# Shaping a minibinder against an acyl-CoA thioesterase

A tyrosine stands out on the strands of this target, an acyl-CoA thioesterase from Bacilli, in a site that also spans helices and positively charged loops. Every structure and binding effect described here is computed, and none is measured.

Target sequence: MLEKFKFHADVEVRWAEVDTMGIVFNSHYLTYIDIAVSDYFRKGLEIDILDTTEKDTFTFVLAKSTLEFKQPAKLFDRLQVWCRTRAMRNKRFILEFVIVKEGETSPLLQAEVVYVSYSKEKNGSVPIPDFVRERIKKFEGEHVEG

Starting binder, 78 residues: GLSEAEALALIKALLEEMKKADNPFDIYMAARALYRDFLRRSDDPDDVREMAELFVEVEEVNTPWAKKLMEADDDDDN

Backbone model:
């Protein structure tokens, strides 16, 4: 399951994130995914998304997410949010996520998120910039489609 | 920076502005930055849960607009 993944972010479940049974509310998994996407670009791909967004050289928007909840995360669980680029198209790219407890391989959650490359100046979708496509290909190697 | 109460009030205001906007992108980016800064600073259980739920709403308001952008990228599927 994790053999194609090279990057993960670490998240510890906090008291604020669980219900009275100590189980994480589903809305918080989007938070964990958002943390992982940010870290993936900044630390994995070495792309400063804040800067590229400001300069309109690269930004993206979330167009679709599909989350599959396998097992609940619980208070004080140490989670690894594994992230990779599954595929690149012309103007969109698809990230895949697997959340596991640290030290385990059974997924708590699997997700697929579709992002669209966007330009503020053009007010529309644009092709994934070459430098981004090259960084993703370099990082992911043959595991990325497209 | 903003207090936790001020940040929660601000993201609620940004969410309402997004609902009125034809192009919510700049407002969305501001809301996302505020949300990320809040999560970095806050340990208060009630505030963290409220912020997370508000950010889910921010994403849900932004998604229809973003899906329209996705249409132009379906050439390979026919």
């Amino acid at each position: 399951m994790l053999e194609k993944f090279k990057f993960h972010a670490d998240v510890e479940v906090r008291w604020a994130e669980v219900d009275t049974m100590g189980i994480v509310f589903n809305s918080h998994y989007l938070t964990y995914i958002d943390i992982a996407v940010s870290d993936y670009f900044r630390k994995g791909l070495e792309i400063d998304i804040l800067d590229t967004t400001e300069k309109d050289t690269f930004t993206f928007v979330l167009a679709k997410s599909t989350l599959e909840f396998k097992q609940p995360a619980k208070l004080f669980d140490r989670l690894q949010v594994w992230c990779r680029t599954r595929a690149m198209r012309n103007k969109r790219f698809i990230l895949e996520f697997v959340i596991v407890k640290e030290g385990e391989t059974s997924p708590l959650l699997q997700a697929e998120v579709v992002y669209v490359s966007y330009s503020k100046e053009k007010n529309g979708s644009v092709p994934i910039p070459d430098f981004v496509r090259e960084r993703i290909k370099k990082f992911e190697g043959e595991h990325v489609e497209g | 920076g903003l207090s936790e109460a001020e940040a929660l009030a601000l993201i609620k205001a940004l969410l309402e502005e997004m609902k009125k906007a034809d192009n919510p992108f700049d407002i969305y980016m501001a809301a996302r930055a505020l949300y990320r800064d809040f999560l970095r600073r806050s340990d208060d259980p009630d505030d963290v849960r409220e912020m997370a739920e508000l950010f889910v709403e921010v994403e849900e308001v932004n998604t229809p607009w973003a899906k329209k952008l996705m249409e132009a990228d379906d050439d390979d599927d026919n």

Swaps are always in the binder, and target residues are identified as such. Each mutant is compared with its parent, the best design so far.

## Mutant 1

What do Asn23Gln, Phe25Trp and Arg49Phe do? Asn23 hydrogen-bonds to target Tyr118 and Asn123, and Phe25 nestles among target Thr53, Thr59, Val61, Tyr118 and Lys120. Arg49 lies against the target's own Phe25.

Computed binding goes down sharply. No reliable complex emerges, so crowding by the larger tryptophan is only a guess.

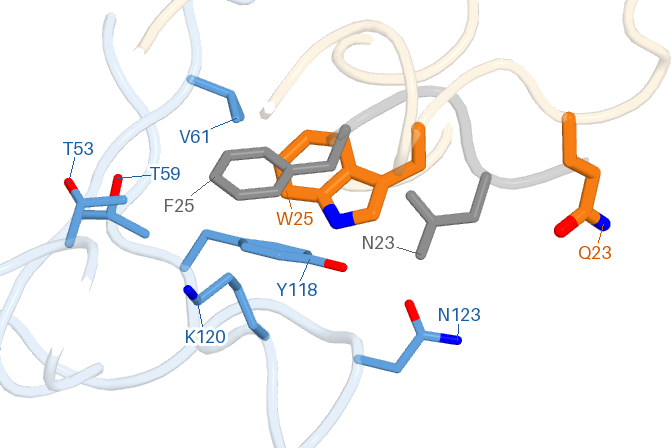
Phe25Trp and Asn23Gln, with old side chains in gray, new ones in orange and target residues, including Tyr118 and Asn123, in blue. These views use one predicted model apiece and draw its polar contacts as dashes; a bond that most other predictions lack is treated as absent in the text.

## Mutant 2

How do Asp26Glu, Pro45Leu, Leu69Tyr and Asp76Phe fare? Asp26 forms a salt bridge with target Lys120, Pro45 touches target Ala16, and Leu69 meets target Tyr118 and Gly124. Asp76 has no steady partner.

The mutant comes out far behind in the prediction and cannot be placed reliably. All four side chains grow, possibly spoiling a close fit.

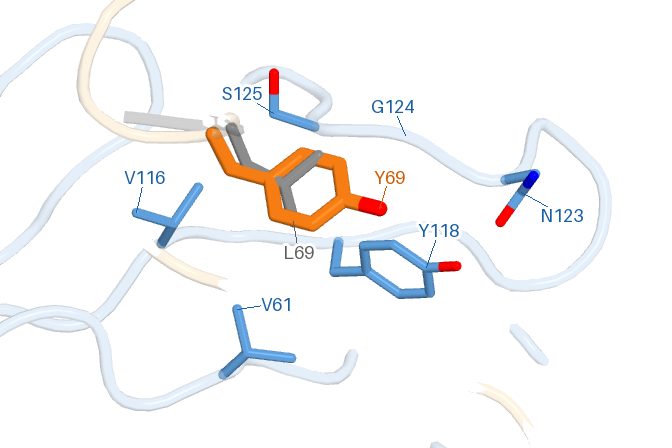
Leu69Tyr beside target Tyr118 and Gly124.

## Mutant 3

What follows from Arg36Ile and Glu59Tyr? Arg36, on helix 2, pairs with target Asp34 and hydrogen-bonds to target Ser38. Glu59 grazes target Leu62.

The pair is predicted to weaken binding. Tyr59 rests against target Leu62, apparently too little to offset the loss of both arginine bonds.

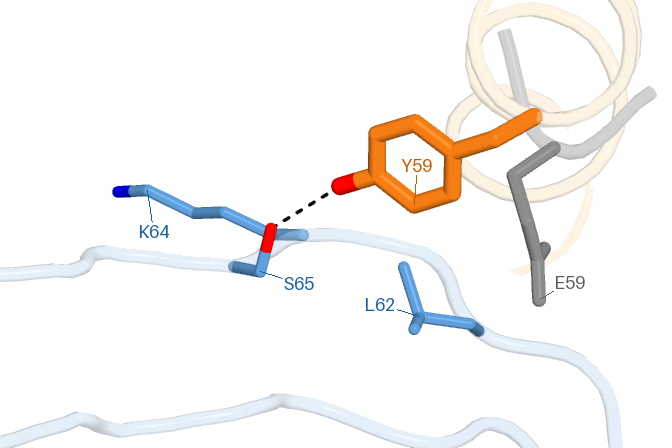
Glu59Tyr near target Leu62, Lys64 and Ser65.

## Mutant 4

What about Asn23Asp, Phe25Gln, Asp26Ser and Lys67Arg? The first three positions engage the patch around target Tyr118 and Lys120, while Lys67 skims target Ala63.

By the model, this mutant is far less likely to bind. Its placement is uncertain, but polar glutamine is plausibly a poor substitute for a packed ring.

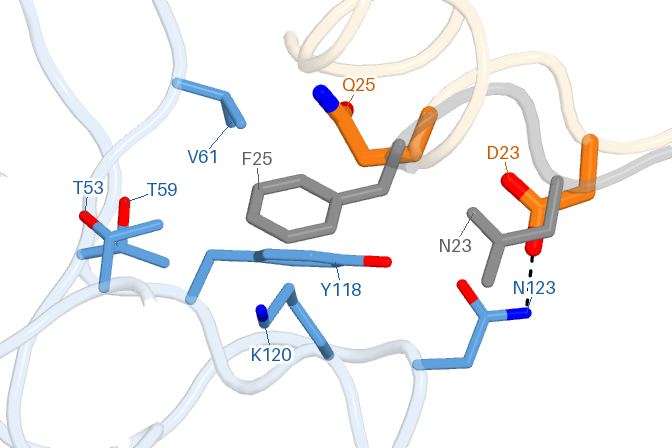
Phe25Gln and Asn23Asp near target Tyr118, Lys120 and Asn123.

## Mutant 5

Where do Phe25Val, Ser42Asn, Asp43Ser and Asp73Ser lead? Phe25 touches five target residues. Ser42 makes a backbone hydrogen bond with target Arg14, which Asp43 brushes, and Asp73 bonds to target Lys91 and Arg92.

Computed binding goes down. Val25 reaches only target Tyr118, the other swapped positions largely let go, and the binder shifts. Lost packing and lost bonds probably both contribute.

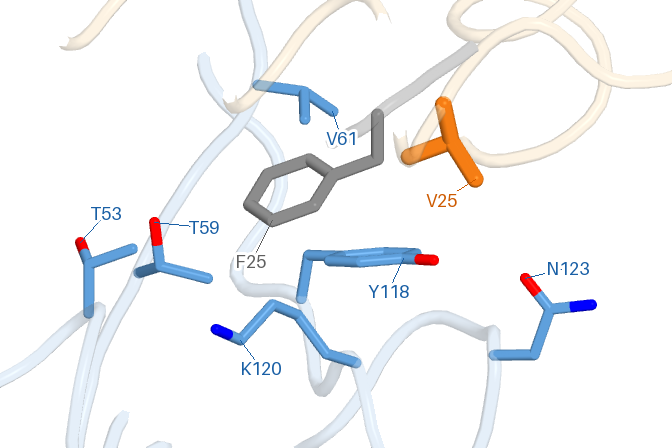
Phe25Val among target Thr59, Val61 and Tyr118.

## Mutant 6

What happens with Met29Leu, Tyr35Trp, Lys67Arg and Asp73Leu? Met29 and Lys67 make only glancing contacts. Tyr35 hydrogen-bonds to target Thr31, and Asp73 grips target Lys91 and Arg92.

The result is inferior by the score. Arg67 gains a bond to the backbone of target Ala63, but Trp35 and Leu73 offer only packing where polar bonds seem to matter.

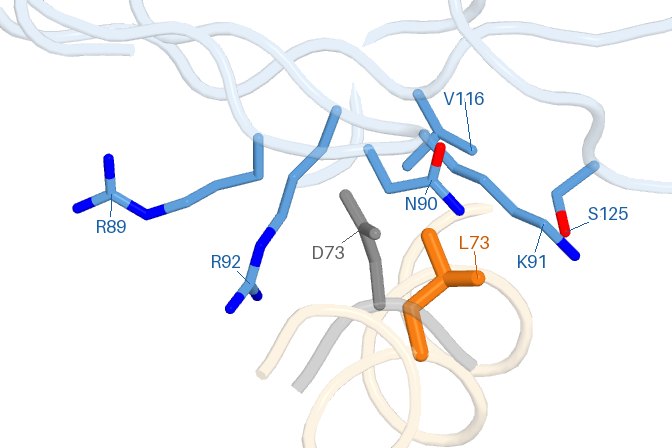
Asp73Leu beside target Lys91 and Arg92.

## Mutant 7

How does the binder take Asn23Ser, Met29Gln, Val56Leu and Trp65Val? Asn23 bonds to target Tyr118 and Asn123, and Met29 grazes target Thr53. Val56 touches target Ser27, and Trp65 covers target Val61 and Tyr118.

These swaps are predicted to weaken binding greatly, leaving no dependable complex. Shrinking two neighbours of target Tyr118 may be responsible.

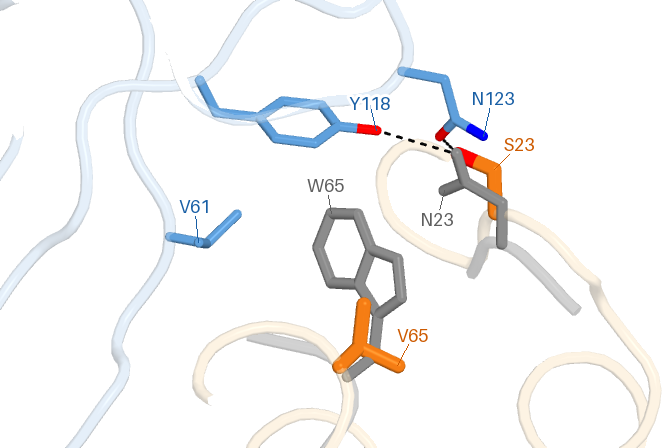
Asn23Ser and Trp65Val near target Val61, Tyr118 and Asn123.

## Mutant 8

What if two acids turn neutral through Glu59Asn and Asp74Asn? Glu59 brushes target Leu62, and Asp74, in the binder's tail, pairs with target Arg92.

Computed binding is about unchanged, and the parent stays. The salt bridge disappears, as do Asp73's bonds to the target backbone, suggesting that these links are dispensable.

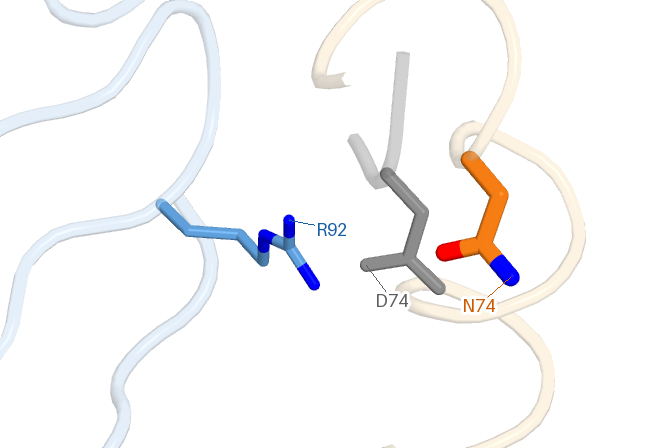
Asp74Asn beside target Arg92.

## Mutant 9

What comes of Leu39Glu and Asn62Gln? Leu39, on helix 2, leans on target Thr31, while Asn62, on helix 3, has no lasting contact.

This mutant comes out ahead in the prediction and becomes the parent. Glu39 adds a salt bridge and a backbone hydrogen bond with target Arg14, though it approaches the target's like-charged Glu17. The longer Gln62 bonds to the backbone of target Leu62. Either swap could explain the gain.

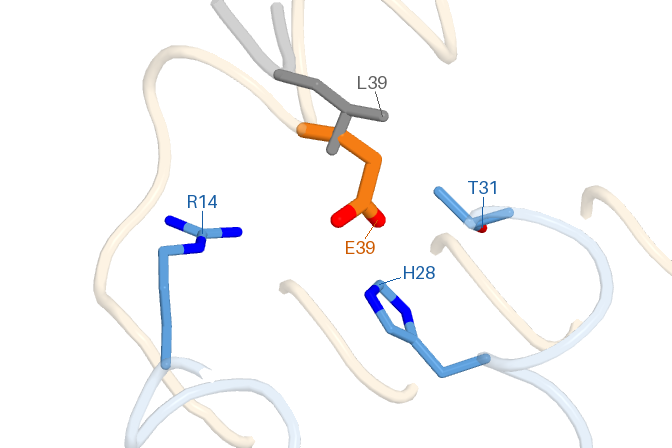
Leu39Glu near target Arg14, His28 and Thr31.

## Mutant 10

How do Phe25Leu, Val48Ile, Arg49Pro and Asp74Glu play out? Phe25 sits against target Thr59, Val61, Tyr118 and Lys120. Val48 and Arg49 touch target Ala16 and Phe25 respectively, and Asp74 is now unpaired.

Computed binding drops steeply. Leu25 keeps only target Tyr118, positions 48 and 49 disengage, and the binder moves. Proline may also distort helix 3.

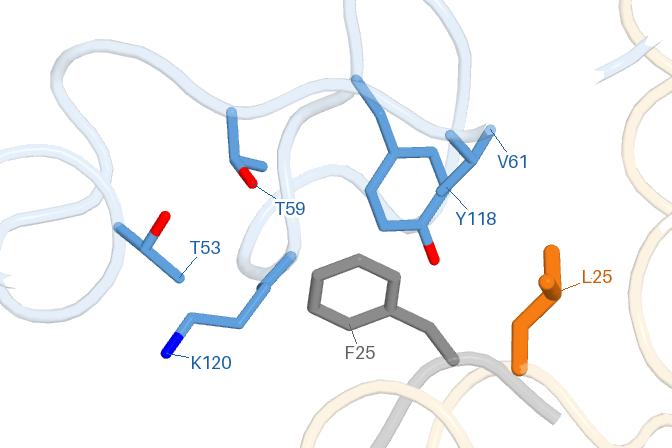
Phe25Leu among target Val61, Tyr118 and Lys120.

## Mutant 11

What is the effect of Glu39Asp, Asp44Ser, Gln62Ala and Glu71Arg? Glu39 engages target Arg14 and Thr31, and Gln62 bonds to target Leu62. Asp44 skims target Ala16, and Glu71 is free.

The mutant is less likely to bind, by the model. Asp39 keeps the salt bridge, but the backbone hydrogen bonds involving positions 39 and 62 vanish, a plausible cause.

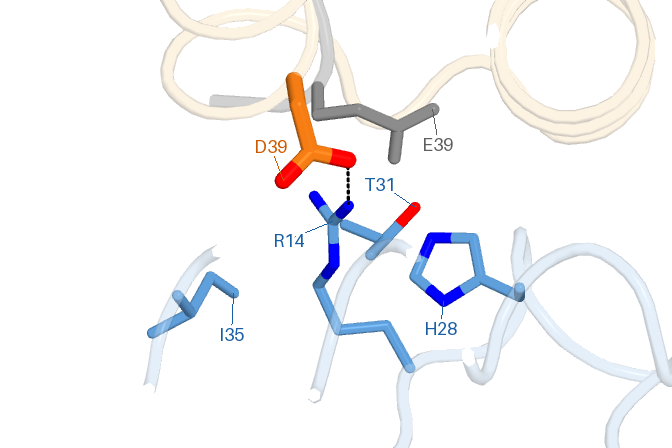
Glu39Asp near target Arg14 and Thr31.

## Mutant 12

What do Arg36Tyr, Arg49Lys, Trp65Arg and Asp74Glu bring? Arg36 bonds to target Asp34 and Ser38, Arg49 touches target Phe25, and Trp65 covers target Val61 and Tyr118. Asp74 is free.

By the score, this design is far inferior, and it finds no trustworthy position. Placing a charge on Trp65's hydrophobic patch is one suspect.

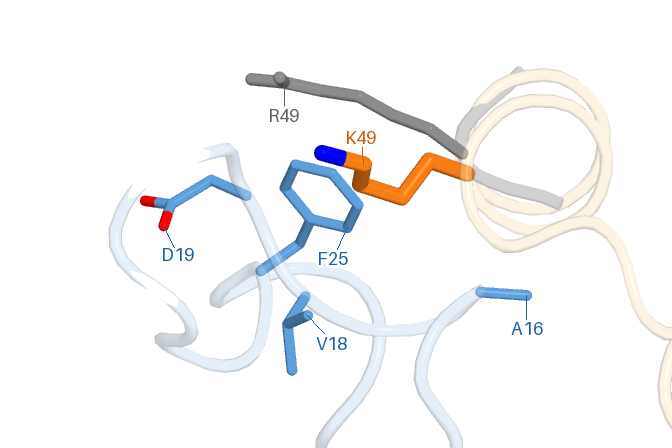
Arg49Lys, laid onto the earlier design's pose, near target Ala16 and Phe25.

## Mutant 13

How about Arg49Glu, Phe55Tyr, Ala66Gln and Glu71Asp, all on helix 3? Arg49 meets target Phe25, and Ala66 fits against target Val61 and Ala63. The other two lack steady partners.

The set is predicted to weaken binding severely. With no reliable complex the cause is unclear, though crowding at 66 or charge reversal at 49 could contribute.

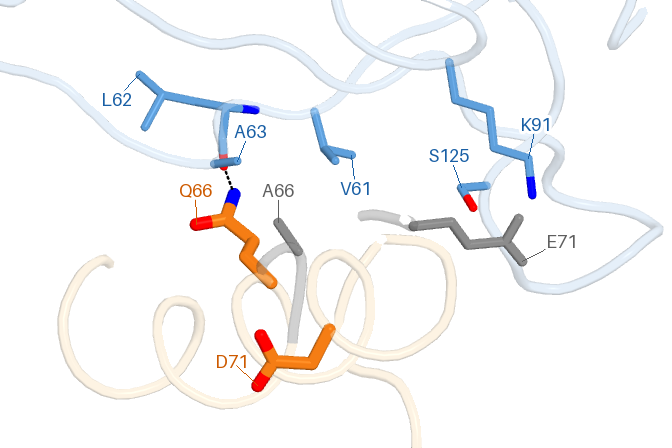
Ala66Gln and Glu71Asp with target Val61, Ala63 and Lys91.

## Mutant 14

What changes with Tyr28Gln, Glu39Ile and Glu59Gln? Tyr28 and Glu59 graze target Leu62, and Glu39 pairs with target Arg14 close to target Glu17.

Computed binding goes up, and all three swaps carry forward. Ile39 gives up the salt bridge but keeps the backbone bond, and Arg32 regains a hydrogen bond to target Ser38. Removing repulsion from target Glu17 may help.

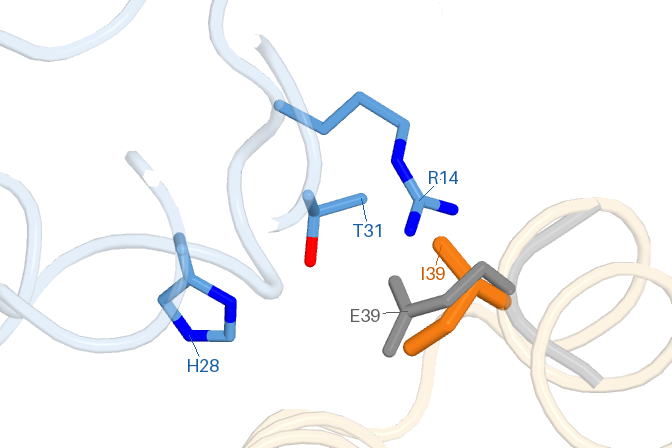
Glu39Ile near target Arg14, His28 and Thr31.

## Mutant 15

Where do Ala52Ser, Thr63Ala, Met70Phe and Asp75Gly take the design? Ala52 brushes target Ser27, His28 and Thr31, and Thr63 skims target Ala63. Met70 lies on target Ala63, Arg92 and Val116, while Asp75 is unpaired.

Superior by the score, this mutant becomes the parent. Ser52 hydrogen-bonds to target His28, binder Ala63 settles against target Ala63, and Phe70 covers target Arg92 and Val116. Helix 3 may fit better overall, despite Asp26 losing its salt bridge.

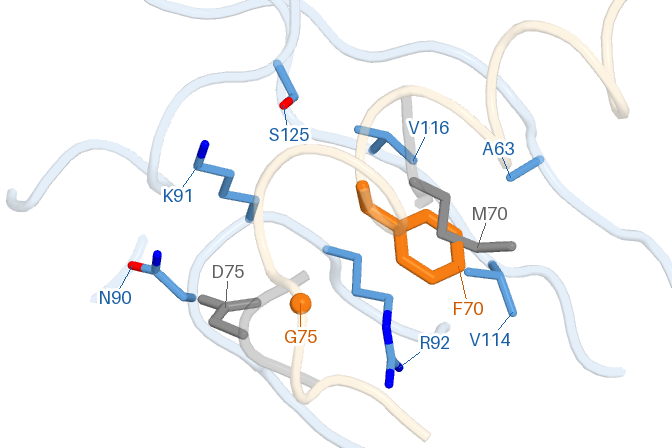
Met70Phe and Asp75Gly near target Lys91, Arg92 and Val116.

## Mutant 16

What results from Glu16Ala, Arg36Met, Glu57Gln and Asp74Gly? Only Arg36 has steady contacts, with target Asp34, Ile35 and Ser38.

The swaps are predicted to strengthen binding and are kept. Met36 lies against target Asp34, which Ile36 hardly reached, and Ser52 moves its hydrogen bond to target Ser27. Methionine's flexibility or the removal of three acids may help, but the contacts do not clearly explain the gain.

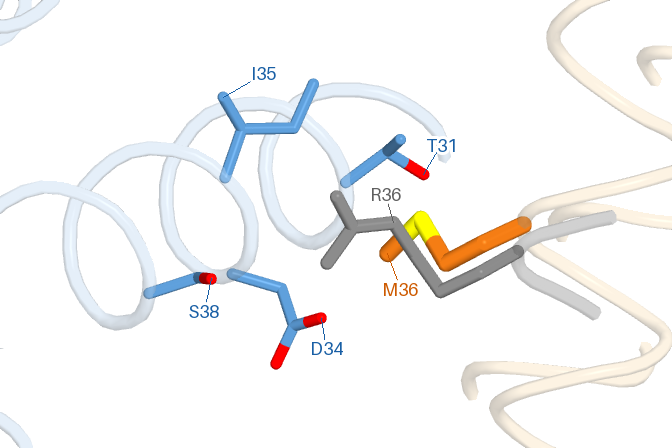
Arg36Met beside target Asp34, Ile35 and Ser38.

## What does this target want from a binder?

Mutant 16 is the best design overall, far ahead of the start in the prediction.

Final sequence: GLSEAEALALIKALLAEMKKADNPFDIQMAARALYMDFIRRSDDPDDVREMSELFVQVQEVQAPWAKKLFEADGGDDN

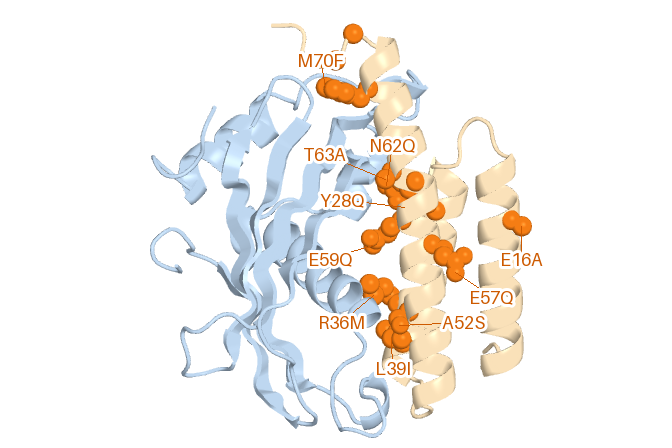
The final complex, with the target in pale blue, the binder in pale orange and side chains changed from the start as orange spheres.

The predictions favor surrounding target Tyr118 with aromatic Phe25 and Trp65, hydrophobic Leu69 and hydrogen-bonding Asn23. Along the target's strands, they favor a backbone-bonding glutamine at 62, small residues at 63 and 66, and a large hydrophobic one at 70.

Against the target's helices, they favor positive Arg32, hydroxyls at 35 and 52, and packing from Met36, Ile39 and Arg49. At 39, the backbone bond to target Arg14 tracks the outcomes better than the salt bridge does. The tail can spare acids at 74 and 75 while Asp73 and Asp76 hold the region around target Lys91.

The predictions disfavor replacing Asn23, Phe25, Arg49, Trp65 or Asp73, or putting proline within helix 3. Every mutant combines swaps, so each preference remains an inference.